User: The target is a HicB-like antitoxin of toxin-antitoxin system domain-containing protein.

Target sequence: MQFNIIIEKDEDGWFVASVPALPGCHTQAQGMDDLLERIHEAIELYIDVQGVPSSDMVRSFVGVQIIDVETS

Starting minibinder: PSARELAREVLEALARGESAAEIARLLARIEASPDEHEDAMEYFQENRERFERALEGDPEMARKFRILLDSASPELMVSAFRKLMEQKAQ

Modelled complex:
């Protein structure tokens, strides 16, 4: 089963991964290889405990777009 | 009692070797107070080594506890930990 993962970098340079289909499932690491290992383990445990998410929570990847928005 | 006090009771019950069903009941009480899940998570984090020692007789549970501390929101941590203890009790 495939899951989309969002990977971003925080202001201290840490990689942060979150899993849109699995609310509350996230991790962070200083290196990408460590991050991927940790998020893989987290996903497995989430599924073991909470079960497979409903099909409408799991979405096919299309792309990422950065959009600038003016904020007050 | 506060979620931090209940989290302390979870640690003490684990250390005494109380049943997984009793641990699950304590965690369910924390789960029922969603405004306090962050306080419970903080206690788990502050006392990580104590929990790991209390769980050393169950290496798979100790591993899952470490993963949850590193990878779960406070709400997910409390619910998952309770479910793991319920599964162990069965």
């Amino acid at each position: 089963m495939q899951f989309n993962i969002i990977i971003e970098k925080d202001e201290d340079g840490w990689f942060v991964a979150s899993v849109p289909a699995l609310p509350g499932c996230h991790t962070q690491a200083q290196g990408m290889d460590d991050l991927l290992e940790r998020i893989h383990e987290a996903i497995e445990l989430y599924i073991d405990v909470q079960g497979v998410p409903s099909s409408d929570m799991v979405r096919s990847f299309v792309g990422v777009q950065i959009i600038d928005v003016e904020t007050s | 009692p506060s979620a931090r006090e209940l989290a302390r009771e979870v640690l003490e019950a684990l250390a005494r070797g109380e049943s997984a069903a009793e641990i699950a009941r304590l965690l369910a009480r924390i789960e029922a107070s969603p405004d306090e899940h962050e306080d419970a998570m903080e206690y788990f984090q502050e006392n990580r080594e104590r929990f790991e020692r209390a769980l050393e007789g169950d290496p798979e549970m100790a591993r899952k506890f470490r993963i949850l501390l590193d990878s779960a929101s406070p709400e997910l941590m409390v619910s998952a930990f309770r479910k793991l203890m319920e599964q162990k009790a069965q």

All structures and binding outcomes here are computed predictions, not assay results.

The first design changes binder Leu68 to Ile and Gln87 to Phe. Leu68, in helix 4, rests on target Leu45, while Gln87, in helix 5, grazes target Asp48 and Val49. What happens?

Advisor: Computed binding goes down sharply, and the binder has no reliable placement. Isoleucine's early branch may fit poorly against target Leu45, though the bulky phenylalanine could also be responsible.

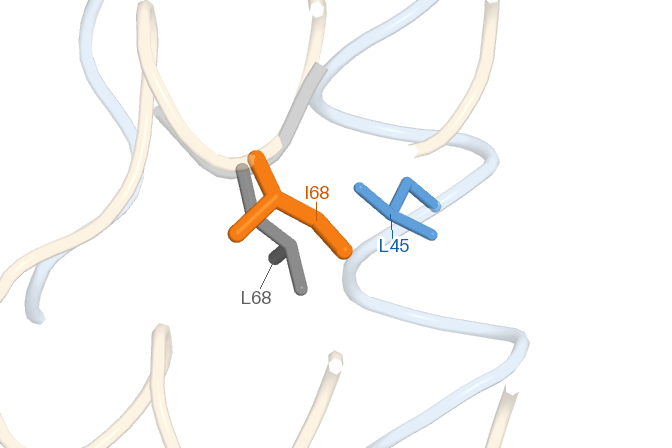
Leu68 to Ile beside target Leu45, with the old side chain gray, the new one orange and target residues blue. Only one of the repeated predictions is pictured each time, with dashes for its possible hydrogen bonds; the description keeps to bonds found in a majority of the models.

User: Back on the starting design, what about Lys83 to His and Gln87 to Val? Lys83, in helix 5, touches target Val49 and hydrogen-bonds to target Gln50.

Advisor: The pair is predicted to diminish binding. His83 still meets target Val49 but loses the hydrogen bond, probably for lack of reach, and Val87 makes no lasting contact.

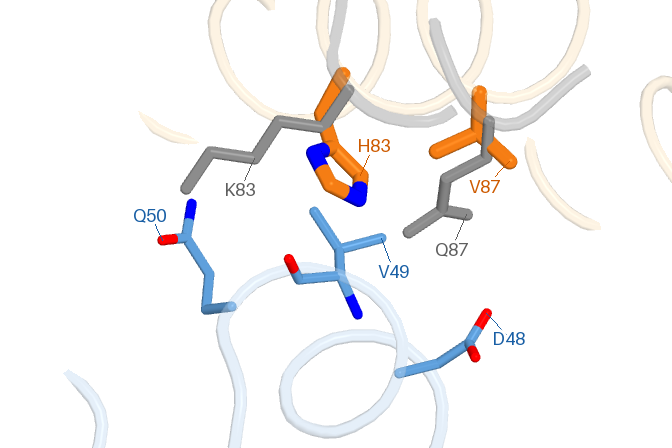
Lys83 to His and Gln87 to Val near target Asp48, Val49 and Gln50.

User: And Leu76 to Gln with Lys83 to Val? Leu76, in helix 5, lies against target Gly24, Tyr46 and Gln50.

Advisor: Computed binding goes down, leaving the docking uncertain. Glutamine may be too polar for that patch, and valine's side chain cannot hydrogen-bond as lysine's does.

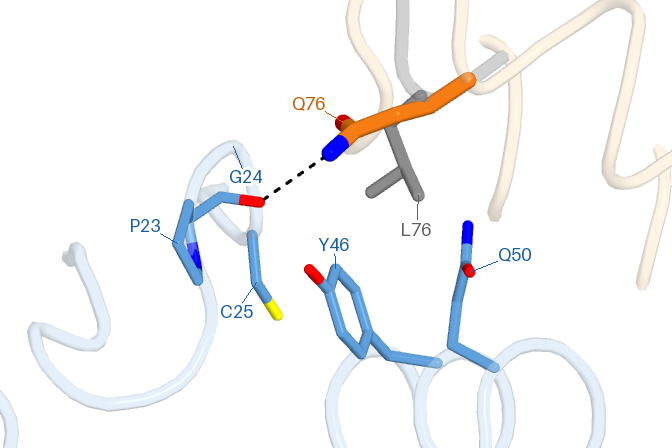
Leu76 to Gln near target Gly24, Tyr46 and Gln50.

User: Suppose the replacements are Leu76 to Met and Ile67 to Val? Ile67, in helix 4, covers target Glu41, Ala42 and Leu45.

Advisor: These are predicted to diminish binding. Val67 keeps the same partners, but Met76 and binder Ser73 no longer press against target Gly24. A looser fit there, or valine's smaller surface, could explain it.

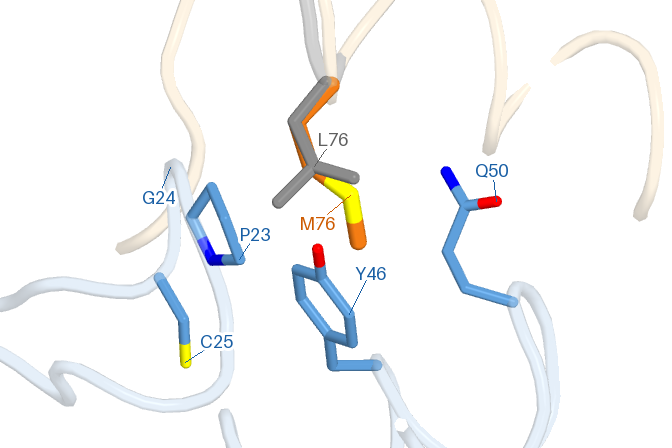
Leu76 to Met near target Gly24, Tyr46 and Gln50.

User: What of Lys64 to Leu with Ile67 to Ala? Lys64, in helix 4, leans on target Leu45 and forms a salt bridge with target Asp48.

Advisor: Computed binding goes down steeply, and no dependable complex emerges. Leucine cannot pair with a charge and alanine covers little surface, so helix 4 plausibly loses much of its grip.

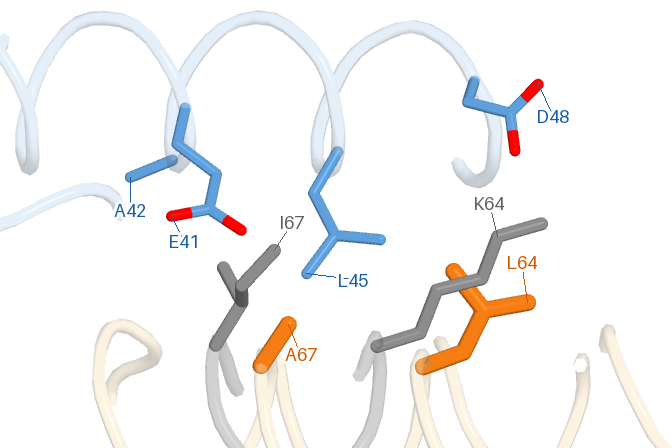
Ile67 to Ala and Lys64 to Leu facing target Glu41, Ala42, Leu45 and Asp48.

User: How about Lys64 to Val and Lys83 to Arg, changing the lysines that reach target Asp48 and Gln50?

Advisor: This design is predicted to diminish binding greatly, with its position on the target unresolved. Valine removes a charge and tends to disfavor helices, which may matter, but its effect is not isolated.

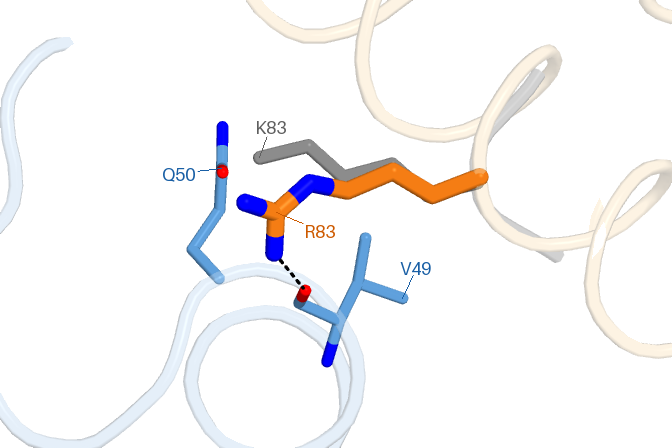
Lys83 to Arg beside target Val49 and Gln50.

User: What if Lys83 to Arg comes with Asp70 to Tyr? Asp70, in helix 4, sits against target Arg38 in a salt bridge, and its backbone hydrogen-bonds to target Thr27.

Advisor: Computed binding is about level, so the start remains the best design so far. Tyr70 keeps only the backbone bond, while binder Ser71 gains contact with target Ala42, perhaps compensating. Arg83 preserves lysine's contacts, making Val64 the likelier problem in the previous design.

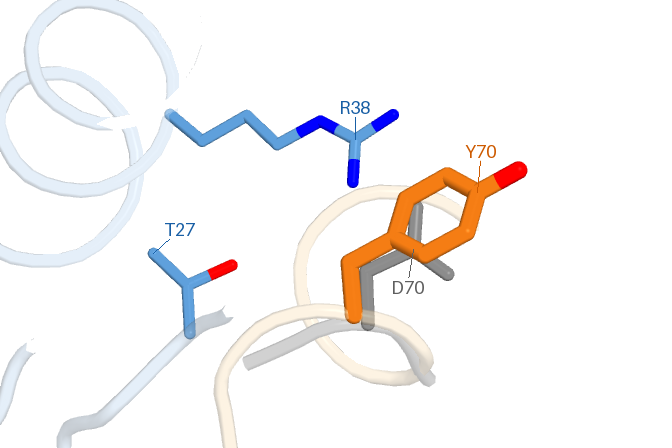
Asp70 to Tyr beside target Thr27 and Arg38.

User: What do Ala72 to Gly and Ser73 to Asn do in the loop between helices 4 and 5? Ala72 skims target Gly24 and His26, and Ser73's backbone hydrogen-bonds to both.

Advisor: They are predicted to diminish binding, and no clear binding mode appears. Glycine's flexibility or asparagine's extra size might disturb the loop's backbone pairing.

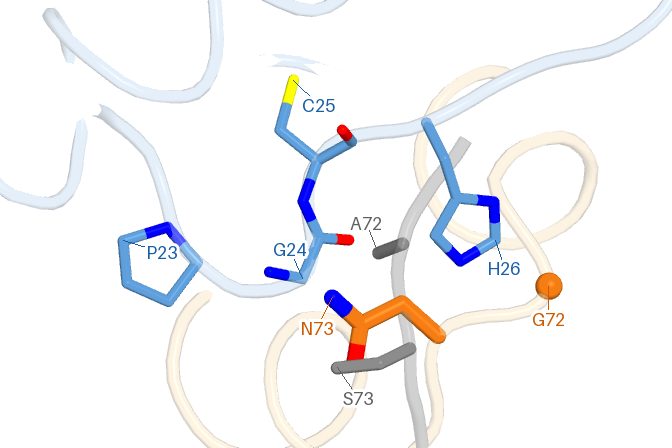
Ser73 to Asn and Ala72 to Gly, laid onto the earlier design's pose, near target Gly24 and His26.

User: Next is Ala32 to Glu with Leu76 to Tyr. Ala32, in helix 2, has no stable target contact, whereas Leu76 meets target Gly24, Tyr46 and Gln50.

Advisor: Computed binding goes up, making this the best design so far, and both replacements carry forward. Tyr76 lies against target Tyr46 and Gln50, and Glu32 stays off the interface. The broad ring may be the reason, outweighing the loss of binder Asp70's salt bridge and binder Ser79's hydrogen bond to target Gln50.

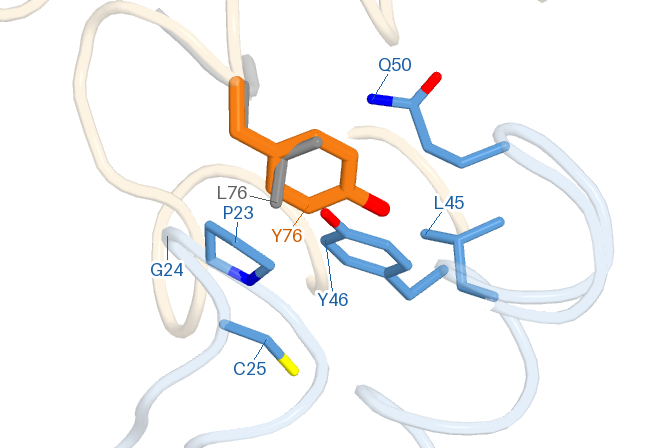
Leu76 to Tyr near target Gly24, Leu45, Tyr46 and Gln50.

User: From there, what about Tyr76 to Glu and Gln87 to Leu? Gln87 now just brushes target Asp48.

Advisor: Computed binding goes down a long way, without a trustworthy bound structure. Trading the ring for a charge beside target Tyr46 is probably costly, although Leu87 may contribute.

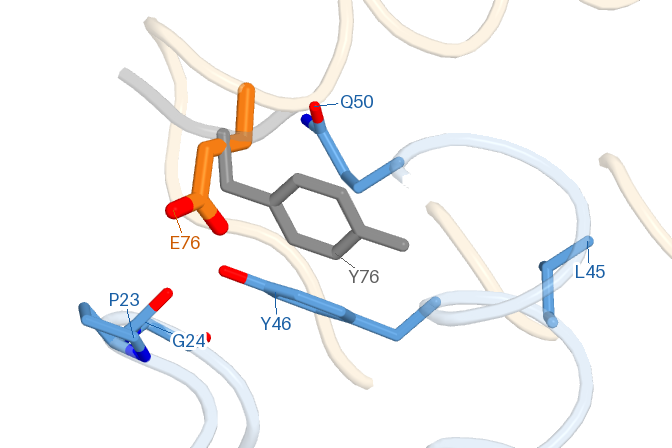
Tyr76 to Glu near target Gly24, Tyr46 and Gln50.

User: And Ser79 to Glu with Gln87 to Arg? These helix 5 residues only graze target Gln50 and Asp48, respectively.

Advisor: The pair is predicted to boost binding, and both join the best design so far. Glu79 hydrogen-bonds to target Gln50, while Arg87 forms a salt bridge with target Asp48 and hydrogen-bonds to its backbone. The longer side chains seem to span gaps that the old ones leave open.

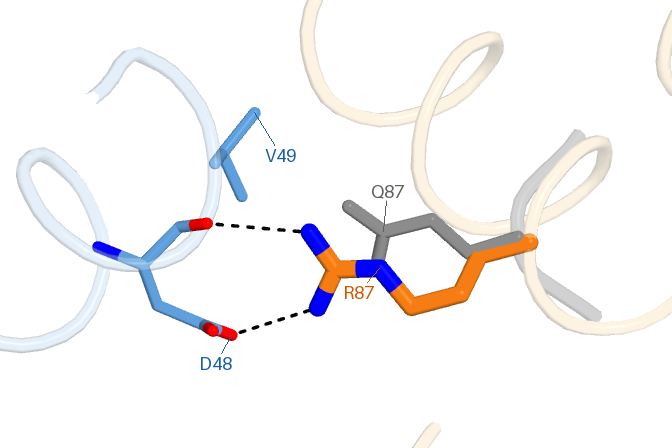
Gln87 to Arg beside target Asp48 and Val49.

User: What follows from two loop replacements, Pro34 to Glu and Ala72 to Asn? Pro34 has no regular target partner, and Ala72 lightly touches target Gly24 and His26.

Advisor: Computed binding goes up, so this becomes the best design so far. Asn72 settles against target His26, while Glu34 stays uninvolved. Binder Asp70 shifts its backbone bond from target Thr27 to His26 and engages Thr27 with its side chain. This rearrangement may outweigh the loss of binder Lys64's salt bridge and binder Ser71's backbone pairing with target His26.

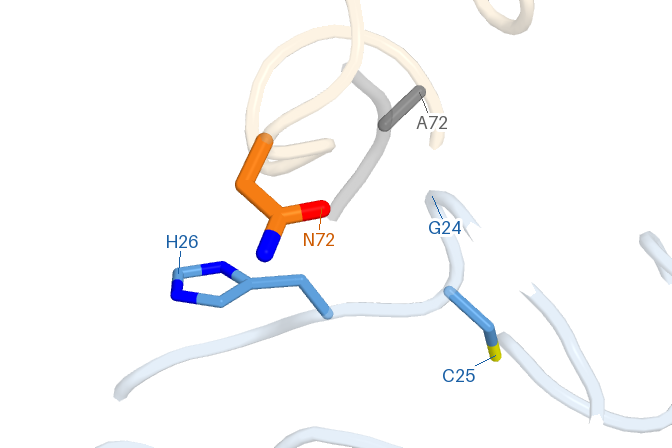
Ala72 to Asn near target Gly24, Cys25 and His26, with the old binder laid onto the new pose.

User: How does that design take Arg63 to Lys and Tyr76 to Phe? Arg63, in helix 4, skims target Glu41, and Tyr76 now covers target Gly24, Tyr46 and Gln50.

Advisor: These are predicted to diminish binding markedly. Lys63 still skims target Glu41, but Phe76 leaves target Gly24, and binder Asp70 loses its bonds to target His26 and Thr27. Added helix 5 contacts with target Val49 and Gln50 apparently fall short. Tyrosine's hydroxyl may matter, though no hydrogen bond from it appears.

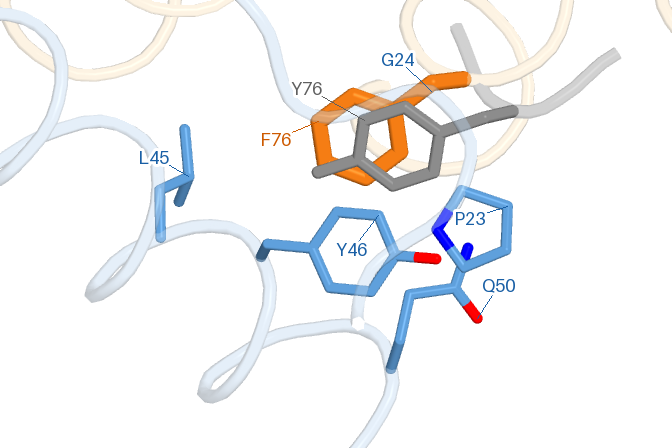
Tyr76 to Phe near target Gly24, Tyr46 and Gln50.

User: What about Lys64 to Ile and Ser71 to Thr? Lys64 rests on target Leu45, and Ser71, in the loop, hydrogen-bonds to the backbone of target Gly24.

Advisor: Computed binding goes down. Ile64 retains its contact, but Thr71 bonds through its backbone to target His26 instead, and binder Asp70 releases target His26 and Thr27. Binder Arg63 and Arg66 pair with target Glu41, though Arg66 also nears the like-charged target Arg38. Threonine's extra methyl may unsettle the loop.

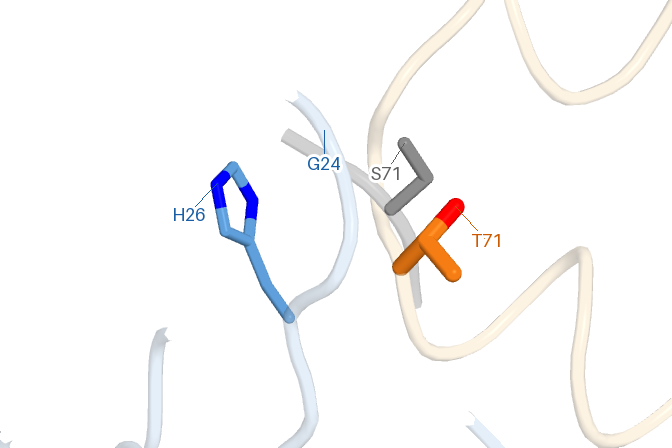
Ser71 to Thr beside target Gly24 and His26.

User: And Met41 to Phe with Arg48 to Glu, in binder helix 3? Neither position consistently touches the target.

Advisor: Computed binding is essentially unchanged, and neither replacement is kept. The new side chains also stay out of the interface, which probably explains it.

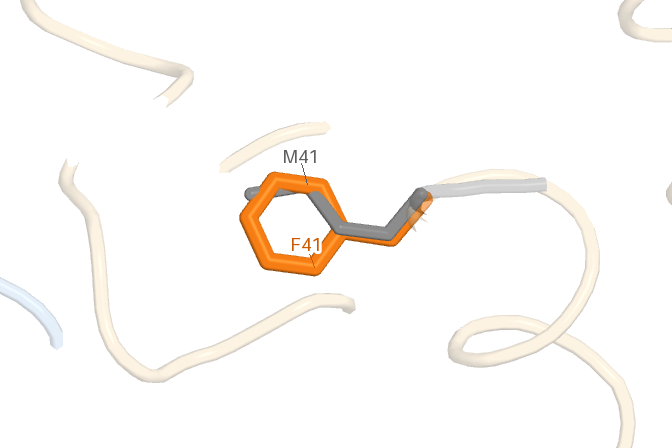
Binder Met41 to Phe, with no target residue close enough to draw.

User: What happens with Ile67 to Leu and Ser73 to His? Ile67 covers target Glu41, Ala42 and Leu45, while Ser73 now only brushes target Gly24.

Advisor: Computed binding goes down sharply. Leu67 misses target Ala42. His73 presses on target Gly24 and binder Lys83 gains a bond to target Val49's backbone, but binder Asp70, Ser71 and Asn72 all lose contacts. Altered branching or a crowded loop could be responsible.

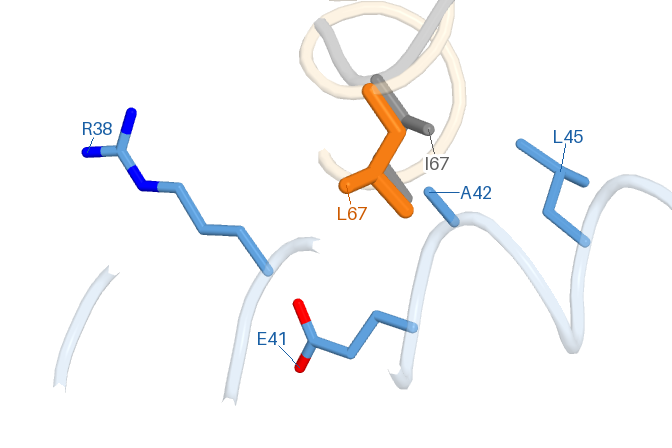
Ile67 to Leu facing target Arg38, Glu41, Ala42 and Leu45.

User: How about Leu68 to Val and Ala80 to Phe? Leu68 lies on target Leu45, and Ala80, in helix 5, scarcely reaches target Val49.

Advisor: Together they are predicted to diminish binding greatly. Both new residues touch those partners, but the binder shifts. Its Arg63 pairs with target Glu41, while its Asp70 loses target Thr27 and Arg38. Phenylalanine may act as a wedge, or the shorter valine may draw helix 4 out of place.

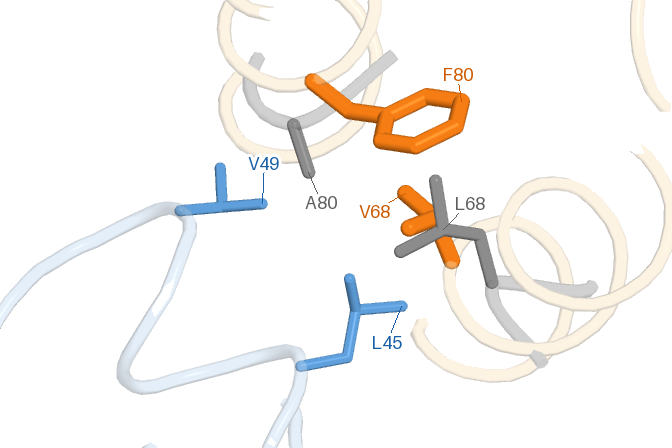
Leu68 to Val and Ala80 to Phe beside target Leu45 and Val49.

User: What of Asn72 to Thr with Tyr76 to Leu? Asn72 rests on target His26, and Tyr76 on target Gly24, Tyr46 and Gln50.

Advisor: Computed binding goes down steeply. Leu76 keeps the same partners, but Thr72 hardly meets target His26, and binder Asp70 loses its hold on target His26 and Thr27. The starting backbone pairings and binder Lys64's salt bridge return, suggesting that they count for less than the fit with Asn72 and Tyr76.

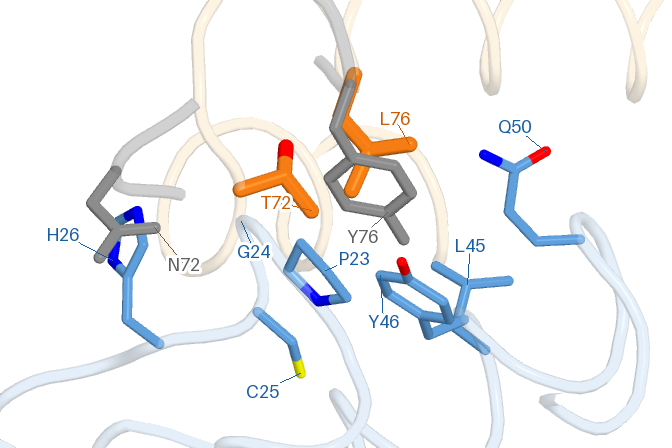
Tyr76 to Leu and Asn72 to Thr near target Gly24, His26, Tyr46 and Gln50.

User: And Asp70 to Pro with Tyr76 to Ile? Asp70 engages target His26, Thr27 and Arg38, and Tyr76 covers the patch around target Tyr46.

Advisor: This is predicted to diminish binding severely, with no convincing placement. Proline removes the charge and may distort helix 4, while isoleucine probably cannot stand in for the ring.

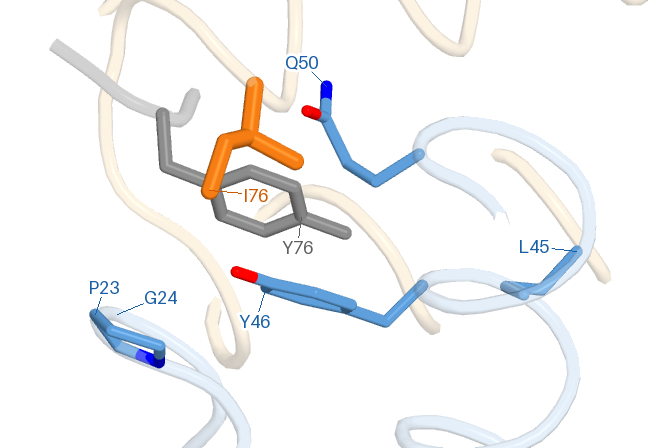
Tyr76 to Ile near target Gly24, Tyr46 and Gln50.

User: Which design is best overall, and what does this target want?

Advisor: The best combines Ala32 to Glu, Pro34 to Glu, Ala72 to Asn, Leu76 to Tyr, Ser79 to Glu and Gln87 to Arg. Together they are predicted to boost binding greatly over the start, with a confidently modelled interface.

Its sequence is: PSARELAREVLEALARGESAAEIARLLARIEESEDEHEDAMEYFQENRERFERALEGDPEMARKFRILLDSNSPEYMVEAFRKLMERKAQ

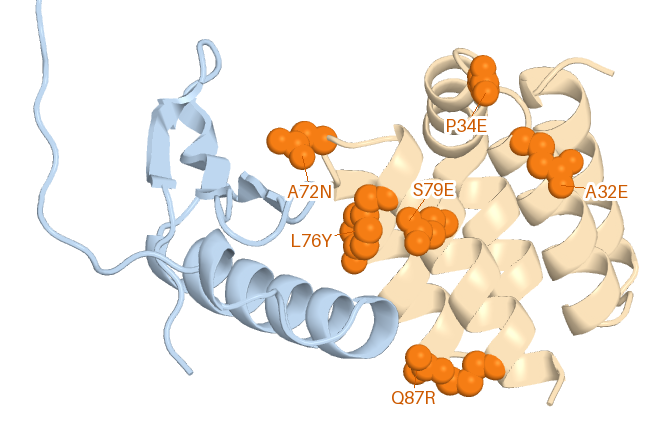
The final complex, with the target pale blue, the binder pale orange and side chains that differ from the start as orange spheres.

Because the replacements come in pairs, preferences at single positions are inferences. The predictions favor a nonpolar face against the target helix: binder Ile67 over target Ala42 and Leu45, with binder Lys64, Leu68 and Leu84 also meeting Leu45. At binder position 76 they favor tyrosine, spanning target Gly24, Tyr46 and Gln50.

Along target Gly24 to Thr27, they favor the compact polar binder residues Asp70, Ser71 and Asn72, with Asp70 also pairing with target Arg38. Long, positive side chains suit the end of the target helix, where binder Lys83 reaches target Gln50 and binder Arg87 reaches target Asp48. Binder Glu79 is less certain, since its hydrogen bond does not persist in the final complex.

The predictions disfavor designs that shorten or rebranch binder positions 64, 67 and 68, shorten 83, add bulk at 71, 73 or 80, put proline at 70, or give up Tyr76.